# Substitutions in a nanobody against a DUF721 domain-containing protein

The site on this DUF721 domain-containing protein from Actinomycetota mixes hydrophobic side chains with charged residues and exposed backbone. A binder must cover the nonpolar surface without leaving the neighboring polar groups buried and unpaired. All structures and binding outcomes described here come from computational prediction rather than experiment.

Target sequence: MESKYPTKINAEKNDLGINFSKSKKIDSYFSKNKYKWSDEISVGPVLNNTSVIYTESSRVKNLIELEEQKILIDIEKKAGVKLISIDVQILNNQQ

Starting nanobody (VHH) sequence: EVQLVESGGGVVQPGRSLRLSCAASGFTLSSNSIHWVRQAPGKGLEWIGNILLEEFTIYNPSLKSLVTISRDDSTNTLYLQMNSLRAEDTAIYYCAKPVGPSYGPMTDGLEYYWGKGTLVTVSS

This is the structural model for those sequences.
């Protein structure tokens, strides 16, 4: 009988460089380690060791980018995820 | 044939909770990105969030504290849990599946299959 669903292990080795296991750990990190802007973001996928983060606020994007290196170090220390960067994307493109 | 059927809408009082369902057929939820979207009267579409492979969820940040997206792979059904409902949550709620692969928020550059929607009215 064929499995109807992908296994958890196979998802971490996606050919597109997407890593959902890392995404879940980063999401948990931001839930446990609150910044002033933590309620203004959503954690997106990890793509090639870059964490995508969504926000509606250019102010929050600037804050994250200013502190990026400190955040990357803390994520590795507390969540065990080694990232090379954070890509902050602005949502709300209803023009 | 891809089909999406939303249900569970109705009239609710402010402050209450409501769970919507989206029954999917013609594809497997666990292998696809599926979105919840809503449209309030006289407003544009508002993306609520999506659920991806391995049940990873991404939410619209403005709604993240009020909603939870989940799915039941055994019944191929997507859920939207909404808490602390407000009058501004009155809307038609849709589930949507991108035609091709997608791993991010809903975008105007992609085509989607849509359900017919389910109406939620939050009224005191």
């Amino acid at each position: 009988m064929e499995s109807k669903y992908p296994t958890k292990i196979n998802a971490e080795k996606n050919d597109l460089g997407i890593n959902f296991s890392k995404s879940k750990k980063i999401d948990s990190y931001f839930s446990k380690n609150k910044y002033k802007w933590s309620d203004e973001i959503s954690v997106g996928p990890v793509l090639n060791n870059t964490s995508v983060i969504y926000t509606e606020s250019s102010r929050v994007k600037n804050l994250i980018e200013l502190e990026e290196q400190k955040i990357l170090i803390d994520i590795e220390k507390k969540a065990g995820v080694k990232l090379i960067s954070i890509d902050v994307q602005i949502l709300n493109n209803q023009q | 044939e891809v089909q999406l059927v939303e249900s569970g809408g109705g009239v609710v009082q402010p402050g209450r909770s409501l769970r919507l369902s989206c029954a999917a057929s013609g594809f497997t939820l666990s292998s696809n990105s599926i979105h919840w979207v809503r449209q309030a009267p006289g407003k544009g579409l508002e993306w609520i969030g999506n659920i991806l492979l391995e049940e990873f969820t991404i939410y619209n940040p403005s709604l993240k504290s009020l909603v939870t997206i989940s799915r039941d792979d055994s019944t191929n059904t997507l859920y939207l849990q909404m808490n602390s409902l407000r009058a501004e949550d009155t809307a038609i709620y849709y589930c949507a599946k991108p035609v091709g692969p997608s791993y991010g928020p809903m975008t105007d550059g992609l085509e989607y299959y849509w359900g017919k929607g389910t109406l939620v009215t939050v009224s005191s």

Residues are numbered sequentially along each chain, not by an antibody scheme. All substitutions are in the binder. Each design is built on and compared with the template, the best design so far, and its substitutions carry forward only if it becomes the new template.

## Ile34Met and Leu53Glu

Binder Ile34 in CDR1 has no persistent target contact, while Leu53 in CDR2 rests against target Phe20. Together, Ile34Met and Leu53Glu are predicted to destabilize the complex greatly. No reliable pose emerges. A carboxylate is probably a poor partner for the phenyl ring, although an effect of Met34 on the nanobody fold cannot be excluded.

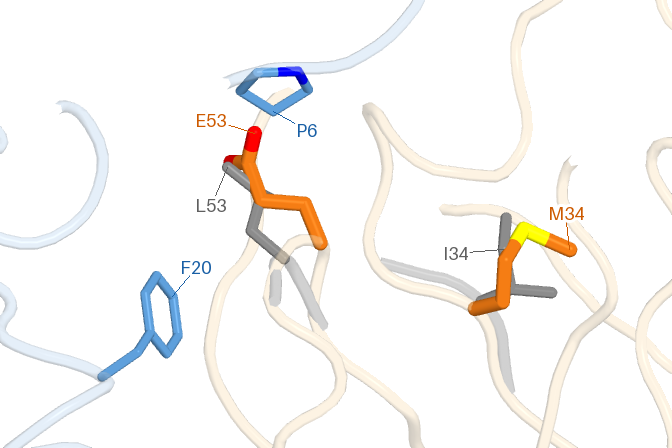
Leu53Glu and Ile34Met are overlaid on the template pose, with old side chains in gray, new ones in orange, and target Pro6 and Phe20 in blue. These views use one predicted model apiece and draw its polar contacts as dashes; only those that persist from model to model count as bonds in the text.

## Tyr103Phe and Pro105Ser

In CDR3, Tyr103 contacts target Leu16 and Ile18, and Pro105 lies against target Tyr54 and Leu91. The design carrying Tyr103Phe and Pro105Ser is predicted to bind far more weakly, and its placement is uncertain. Loss of the tyrosine hydroxyl, of the rigid nonpolar proline ring, or of both could be responsible.

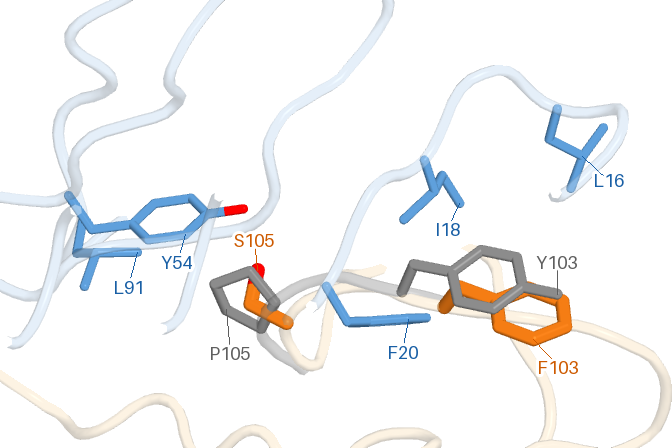
Tyr103Phe and Pro105Ser are overlaid on the template pose beside target Leu16, Ile18, Tyr54 and Leu91.

## Leu53Tyr and Leu110Ser

Leu53Tyr changes a binder residue that touches target Phe20, and Leu110Ser changes a CDR3 residue with no lasting target contact. The pair is computed to be favorable and enters the template.

Tyr53 keeps the contact with target Phe20 as the pose shifts. Binder Phe56 leaves target Val43 and gains Asp27 and Pro45, while binder Asn60 forms a hydrogen bond to target Asn93. Aromatic packing or removal of an unused hydrophobic side chain may help, but the two effects cannot be separated.

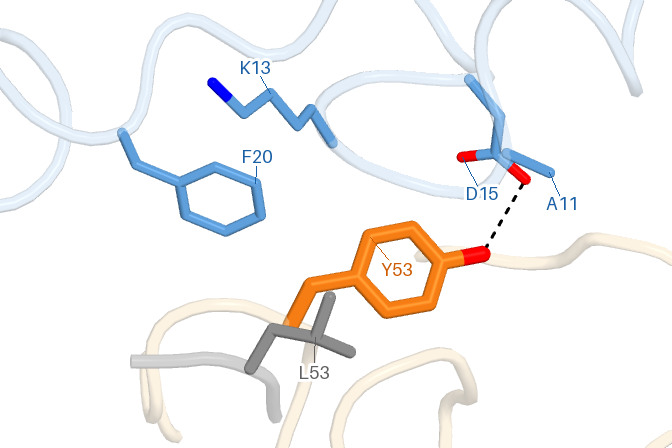
Leu53Tyr is shown with target Ala11, Lys13, Asp15 and Phe20.

## Thr57Gln and Pro105Phe

Thr57Gln lengthens a CDR2 residue that grazes target Val43, and Pro105Phe enlarges the residue against target Tyr54 and Leu91. This combination is expected to reduce affinity sharply. The model finds no dependable binding mode, possibly because phenylalanine neither fits the space occupied by proline nor restrains the loop as proline does.

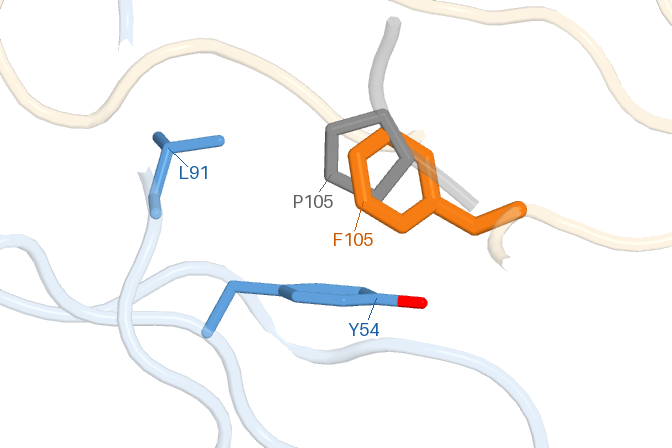
Pro105Phe is superimposed on the template pose near target Tyr54 and Leu91.

## Tyr53Lys and Ile58Leu

In CDR2, Tyr53 meets target Phe20, and Ile58 sits against target Gly44 and Tyr54. Introducing Tyr53Lys and Ile58Leu is computed to be highly unfavorable, leaving the pose unresolved. As with glutamate, a charge at binder position 53 may suit its aromatic neighbor poorly. The altered branching of Leu58 could also contribute.

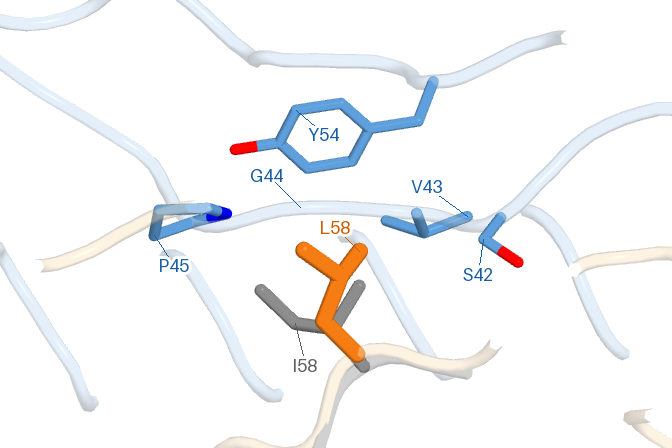
Ile58Leu is overlaid on the template pose with target Gly44, Pro45 and Tyr54.

## Glu54Pro and Thr107Ile

Binder Glu54 in CDR2 touches target Phe20 and makes a backbone hydrogen bond to target Lys24, whereas Thr107 in CDR3 has no consistent partner. Glu54Pro with Thr107Ile is predicted to destabilize the complex severely.

Pro54 still reaches target Phe20, and Ile107 remains unengaged. However, binder Tyr53 loses its contact with that ring, and binder Asn60 loses its hydrogen bond to target Asn93. Proline restricts the backbone and lacks an amide hydrogen, so it may distort CDR2.

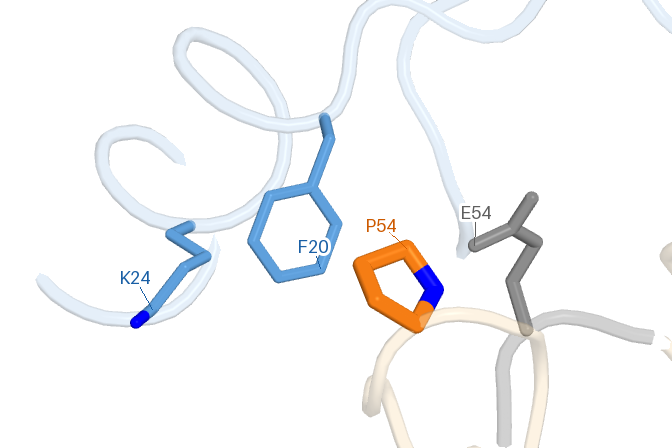
Glu54Pro is shown with target Phe20 and Lys24.

## Thr57Tyr and Tyr59Glu

Binder Thr57 lightly brushes target Val43, and Tyr59, also in CDR2, forms a backbone hydrogen bond to target Ser42. With Thr57Tyr and Tyr59Glu, the nanobody is predicted to bind much more weakly and cannot be placed reliably. Added bulk or charge might disturb its approach to this target strand.

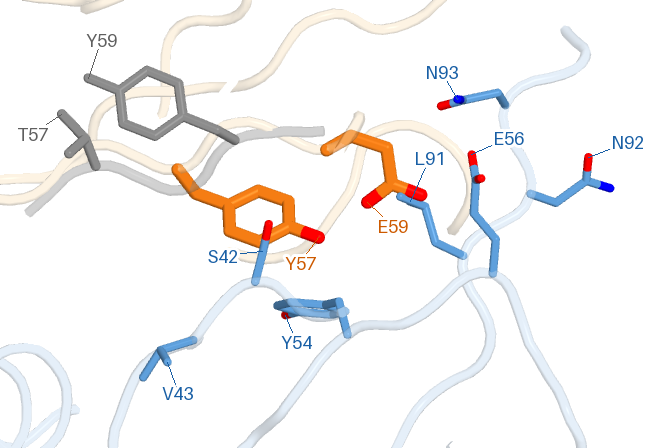
Tyr59Glu and Thr57Tyr are superimposed on the template pose near target Ser42, Val43, Tyr54 and Glu56.

## Tyr103Leu and Pro105Phe

In the template, Tyr103 spans target Leu16, Ile18, Pro45 and Leu47, while Pro105 meets target Tyr54 and Leu91. Tyr103Leu and Pro105Phe are expected to reduce affinity greatly, and no clear pose results. Leucine may cover the hydrophobic patch less well than an aromatic ring. Phe105 is again suspect, though it is not tested alone.

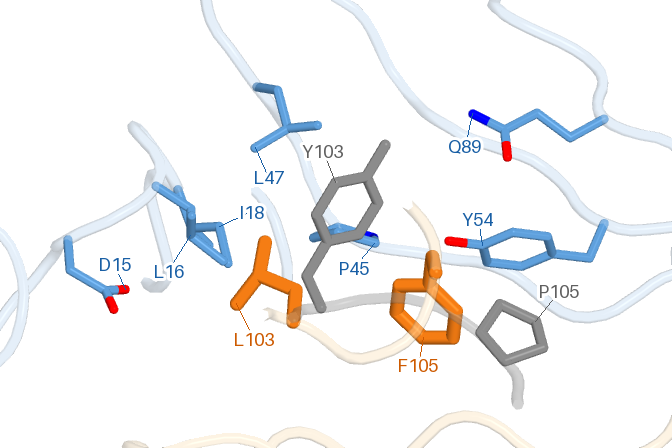
Tyr103Leu and Pro105Phe are overlaid on the template pose among target Leu16, Ile18, Pro45, Leu47 and Tyr54.

## Tyr59Thr and Gly104Ile

Tyr59Thr shortens the residue whose backbone bonds to target Ser42, and Gly104Ile adds a side chain where CDR3 skims target Tyr54. The result is computed to be unfavorable.

Thr59 preserves the hydrogen bond, Ile104 makes only marginal contact with target Tyr54, and binder Glu54 gains a salt bridge to target Lys24. These contacts do not explain the decline. One possibility is that CDR3 needs the backbone freedom of glycine.

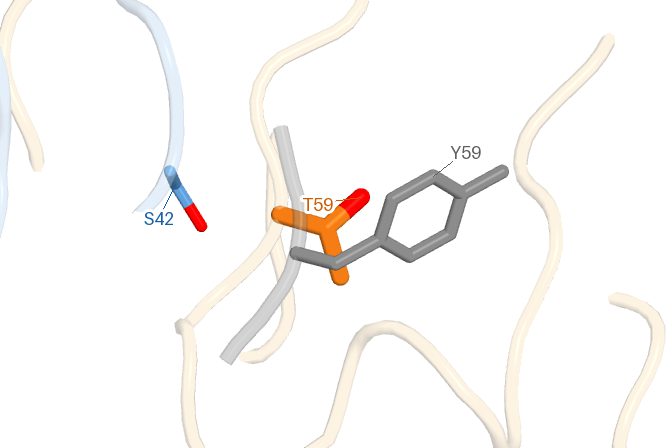
Tyr59Thr is shown with target Ser42.

## Phe56Arg and Pro101Met

Binder Phe56 in CDR2 nestles among target Phe20, Ser23, Lys24, Asp27, Gly44 and Pro45, and Pro101 in CDR3 touches target Leu16. Phe56Arg and Pro101Met are predicted to destabilize the complex strongly, with no trustworthy pose. Despite the nearby aspartate, arginine probably cannot replace a phenyl ring between the target's helix and strand. Removing proline may also loosen CDR3.

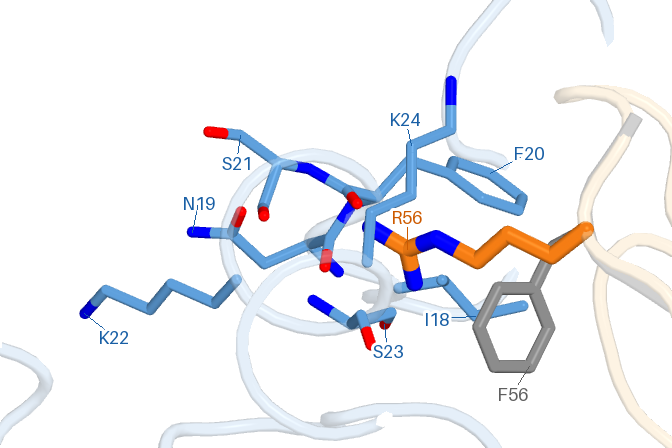
Phe56Arg is overlaid on the template pose beside target Phe20, Ser23 and Lys24.

## Glu54Val and Phe56His

Glu54Val alters the residue next to target Phe20 and Lys24, while Phe56His alters the ring between the target's helix and strand. This design is predicted to bind far more weakly, and its orientation is undetermined. The smaller, more polar histidine may fill the pocket poorly, and valine removes a negative charge near the target lysine.

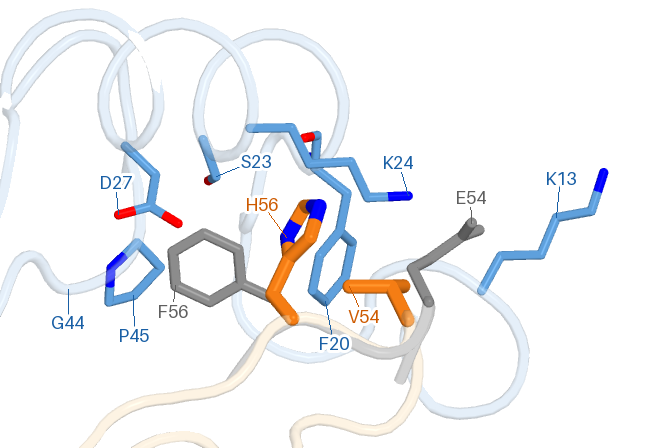
Phe56His and Glu54Val are superimposed on the template pose with target Phe20, Lys24, Asp27 and Pro45.

## Glu54Ile and Phe56Trp

The same binder residues, both in contact with target Phe20 and Lys24, now undergo Glu54Ile and Phe56Trp. The substitutions are computed to be very unfavorable.

In a shifted pose, Ile54 touches target Phe20, and binder Pro101 gains target Ile9. Trp56 retains target Ser23, Lys24, Asp27 and Gly44 but loses Phe20 and Pro45. The indole may be too large to seat against these nonpolar residues, although Ile54 could share responsibility.

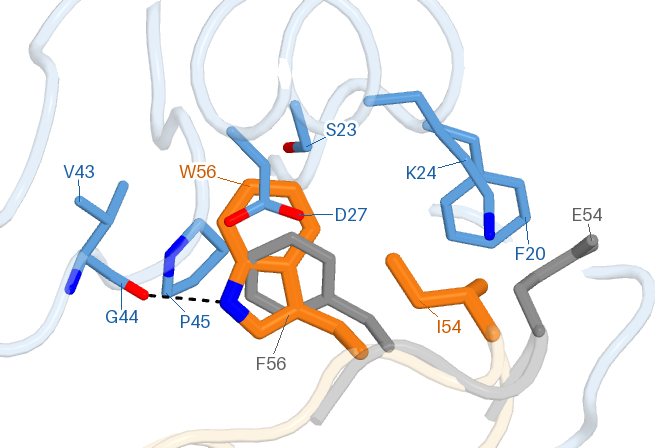
Phe56Trp and Glu54Ile are shown with target Phe20, Ser23, Lys24, Asp27, Gly44 and Pro45.

## Tyr53Leu and Ile58Val

Tyr53Leu restores the starting residue beside target Phe20, and Ile58Val trims the side chain against target Gly44 and Tyr54. The pair is expected to enhance affinity. This design, which retains Ser110, becomes the template.

Leu53 stays on target Phe20, while Val58 keeps target Tyr54 but not Gly44. The pose shifts, and binder Glu54 forms a salt bridge with target Lys24. The smaller valine may let CDR2 settle more comfortably, but its contribution is not isolated.

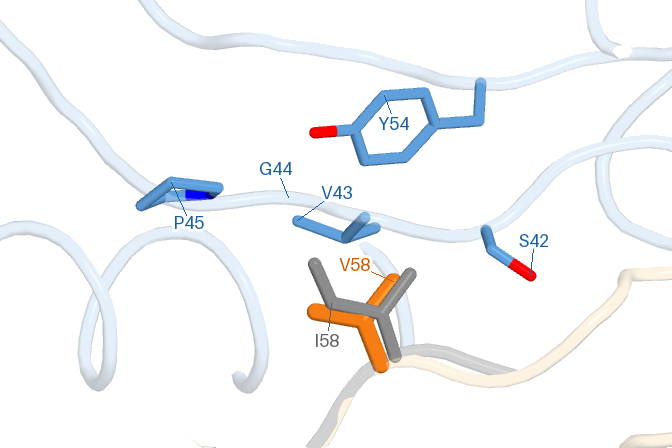
Ile58Val is shown with target Ser42, Val43, Gly44, Pro45 and Tyr54.

## Phe56Tyr and Pro105Met

Phe56Tyr adds a hydroxyl to the ring between target Phe20 and Pro45, and Pro105Met replaces the proline against target Tyr54 and Leu91. These changes are predicted to destabilize the complex greatly, and no convincing pose remains. The pocket may not accept a buried hydroxyl, or flexible methionine may fail to hold the shape of CDR3.

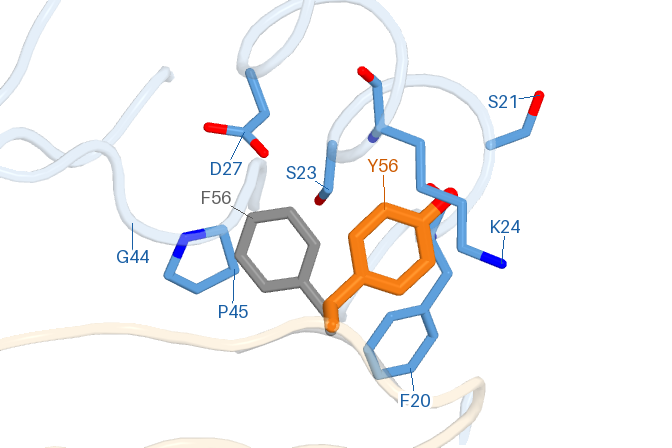
Phe56Tyr is overlaid on the template pose among target Phe20, Ser23, Lys24, Asp27 and Pro45.

## Val58Ile and Ser110Trp

Binder Val58 contacts target Tyr54, whereas Ser110 has no stable target partner. Val58Ile with Ser110Trp is expected to reduce affinity steeply, and the binding geometry is uncertain. This design differs from the starting nanobody only at position 110, which points to tryptophan as the cause of the lost pose, perhaps through crowding of CDR3.

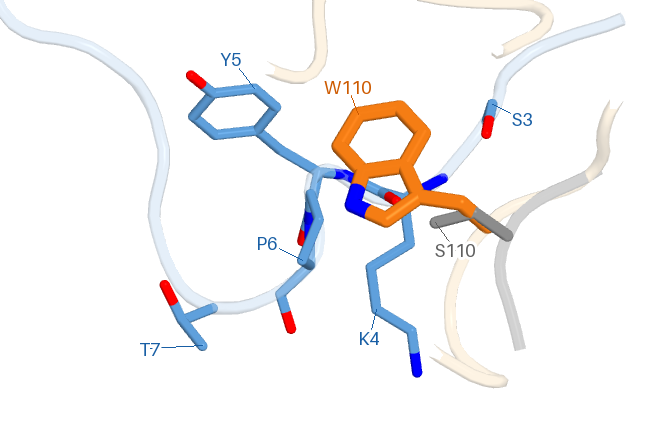
Ser110Trp is superimposed on the template pose near target Ser3, Lys4, Tyr5 and Pro6.

## Gly100Asn and Ser102Leu

Within CDR3, Gly100 makes no sustained target contact, and Ser102 only grazes target Leu16. Combining Gly100Asn and Ser102Leu is computed to be strongly unfavorable, with no well-defined pose. The sparse original contacts offer no explanation, so the larger side chains may act through loop conformation.

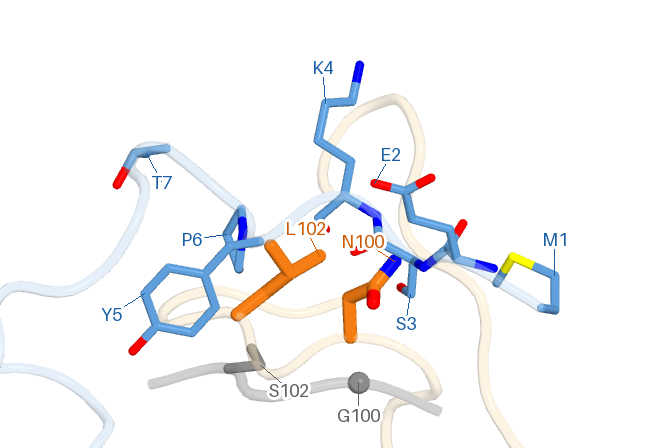
Ser102Leu and Gly100Asn are overlaid on the template pose beside target residues Met1 through Thr7.

## Ser102Glu and Glu111Phe

Ser102Glu and Glu111Phe change CDR3 residues that lightly touch target Leu16 and Ser3, respectively. The design is predicted to bind about as tightly as the template, which is retained.

Glu102 still grazes target Leu16, and Phe111 finds no regular partner. Binder Lys97 and Tyr113 gain contacts with target Ile9 and Tyr5, respectively, but these peripheral additions appear to bring no net benefit.

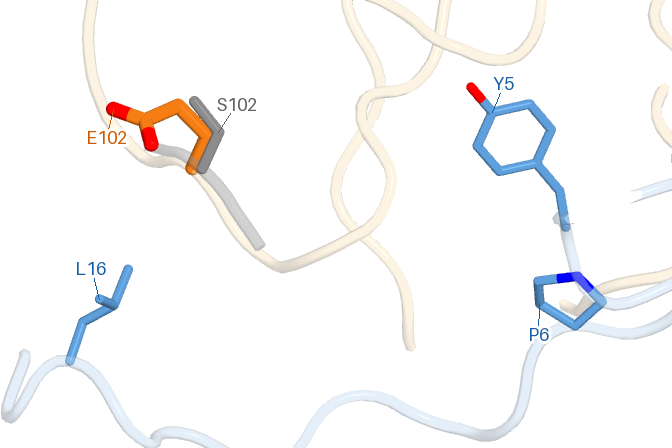
Ser102Glu is shown with target Tyr5, Pro6 and Leu16.

## Leu53Trp and Tyr59Thr

Binder Leu53 rests on target Phe20, and the backbone of Tyr59 bonds to target Ser42. Leu53Trp and Tyr59Thr are predicted to stabilize the complex, and both enter the template.

The pose shifts, with Trp53 reaching target Leu16 and Ile18 as well as Phe20. Thr59 maintains the backbone hydrogen bond. Broader hydrophobic coverage by the indole is a plausible reason for the gain, though a contribution from threonine remains possible.

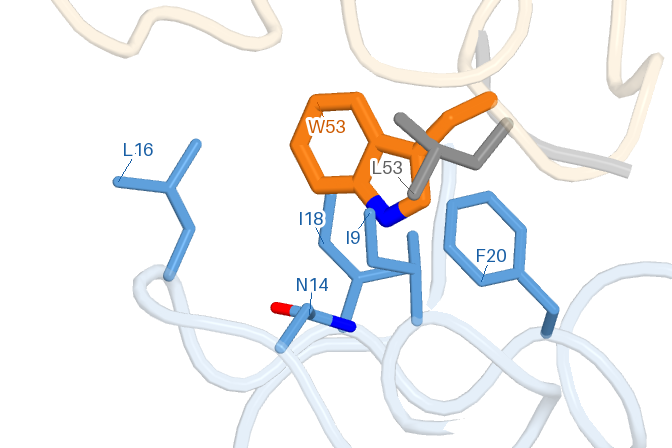
Leu53Trp is shown with target Leu16, Ile18 and Phe20.

## Leu53Trp, Ile58Val, Tyr59Thr and Leu110Ser together

The best design overall carries these four substitutions. It is predicted to bind far more tightly than the starting nanobody, and its interface is modelled with confidence.

Final sequence: EVQLVESGGGVVQPGRSLRLSCAASGFTLSSNSIHWVRQAPGKGLEWIGNILWEEFTVTNPSLKSLVTISRDDSTNTLYLQMNSLRAEDTAIYYCAKPVGPSYGPMTDGSEYYWGKGTLVTVSS

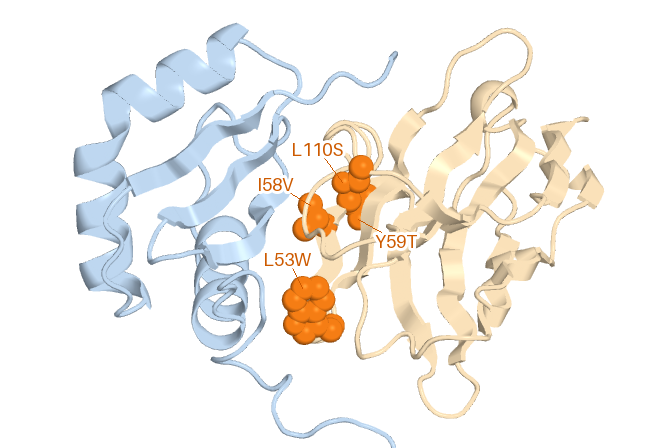
The whole final complex is shown with the target in pale blue, the binder in pale orange, and side chains that differ from the start as orange spheres.

## What this target wants from a binder

The predictions favor a hydrophobic CDR2 surface around target Phe20, formed by binder Leu52, a large residue such as tryptophan at 53, and phenylalanine at 56. They also favor designs with compact Val58 against target Tyr54 and with Glu54 paired to target Lys24. Binder position 59 bonds to target Ser42 through its backbone, as either tyrosine or threonine. In the framework, Asn60 bonds to target Asn93, Pro61 lies against target Glu40 through Ser42, and Lys64 bonds to the backbone of target Ser38 and Ile41.

In CDR3, the favored arrangement places Pro101 on target Leu16 and Pro105 on target Tyr54 and Leu91. Between them, Tyr103 covers target Ile18, Pro45 and Leu47 and hydrogen bonds to target Gln89.

The predictions argue against charge at binder position 53, proline at 54 and tryptophan at 110, and against replacing Phe56, Tyr103 or the glycines and prolines from 100 to 105. Because substitutions are made in pairs, these single-position preferences remain inferences.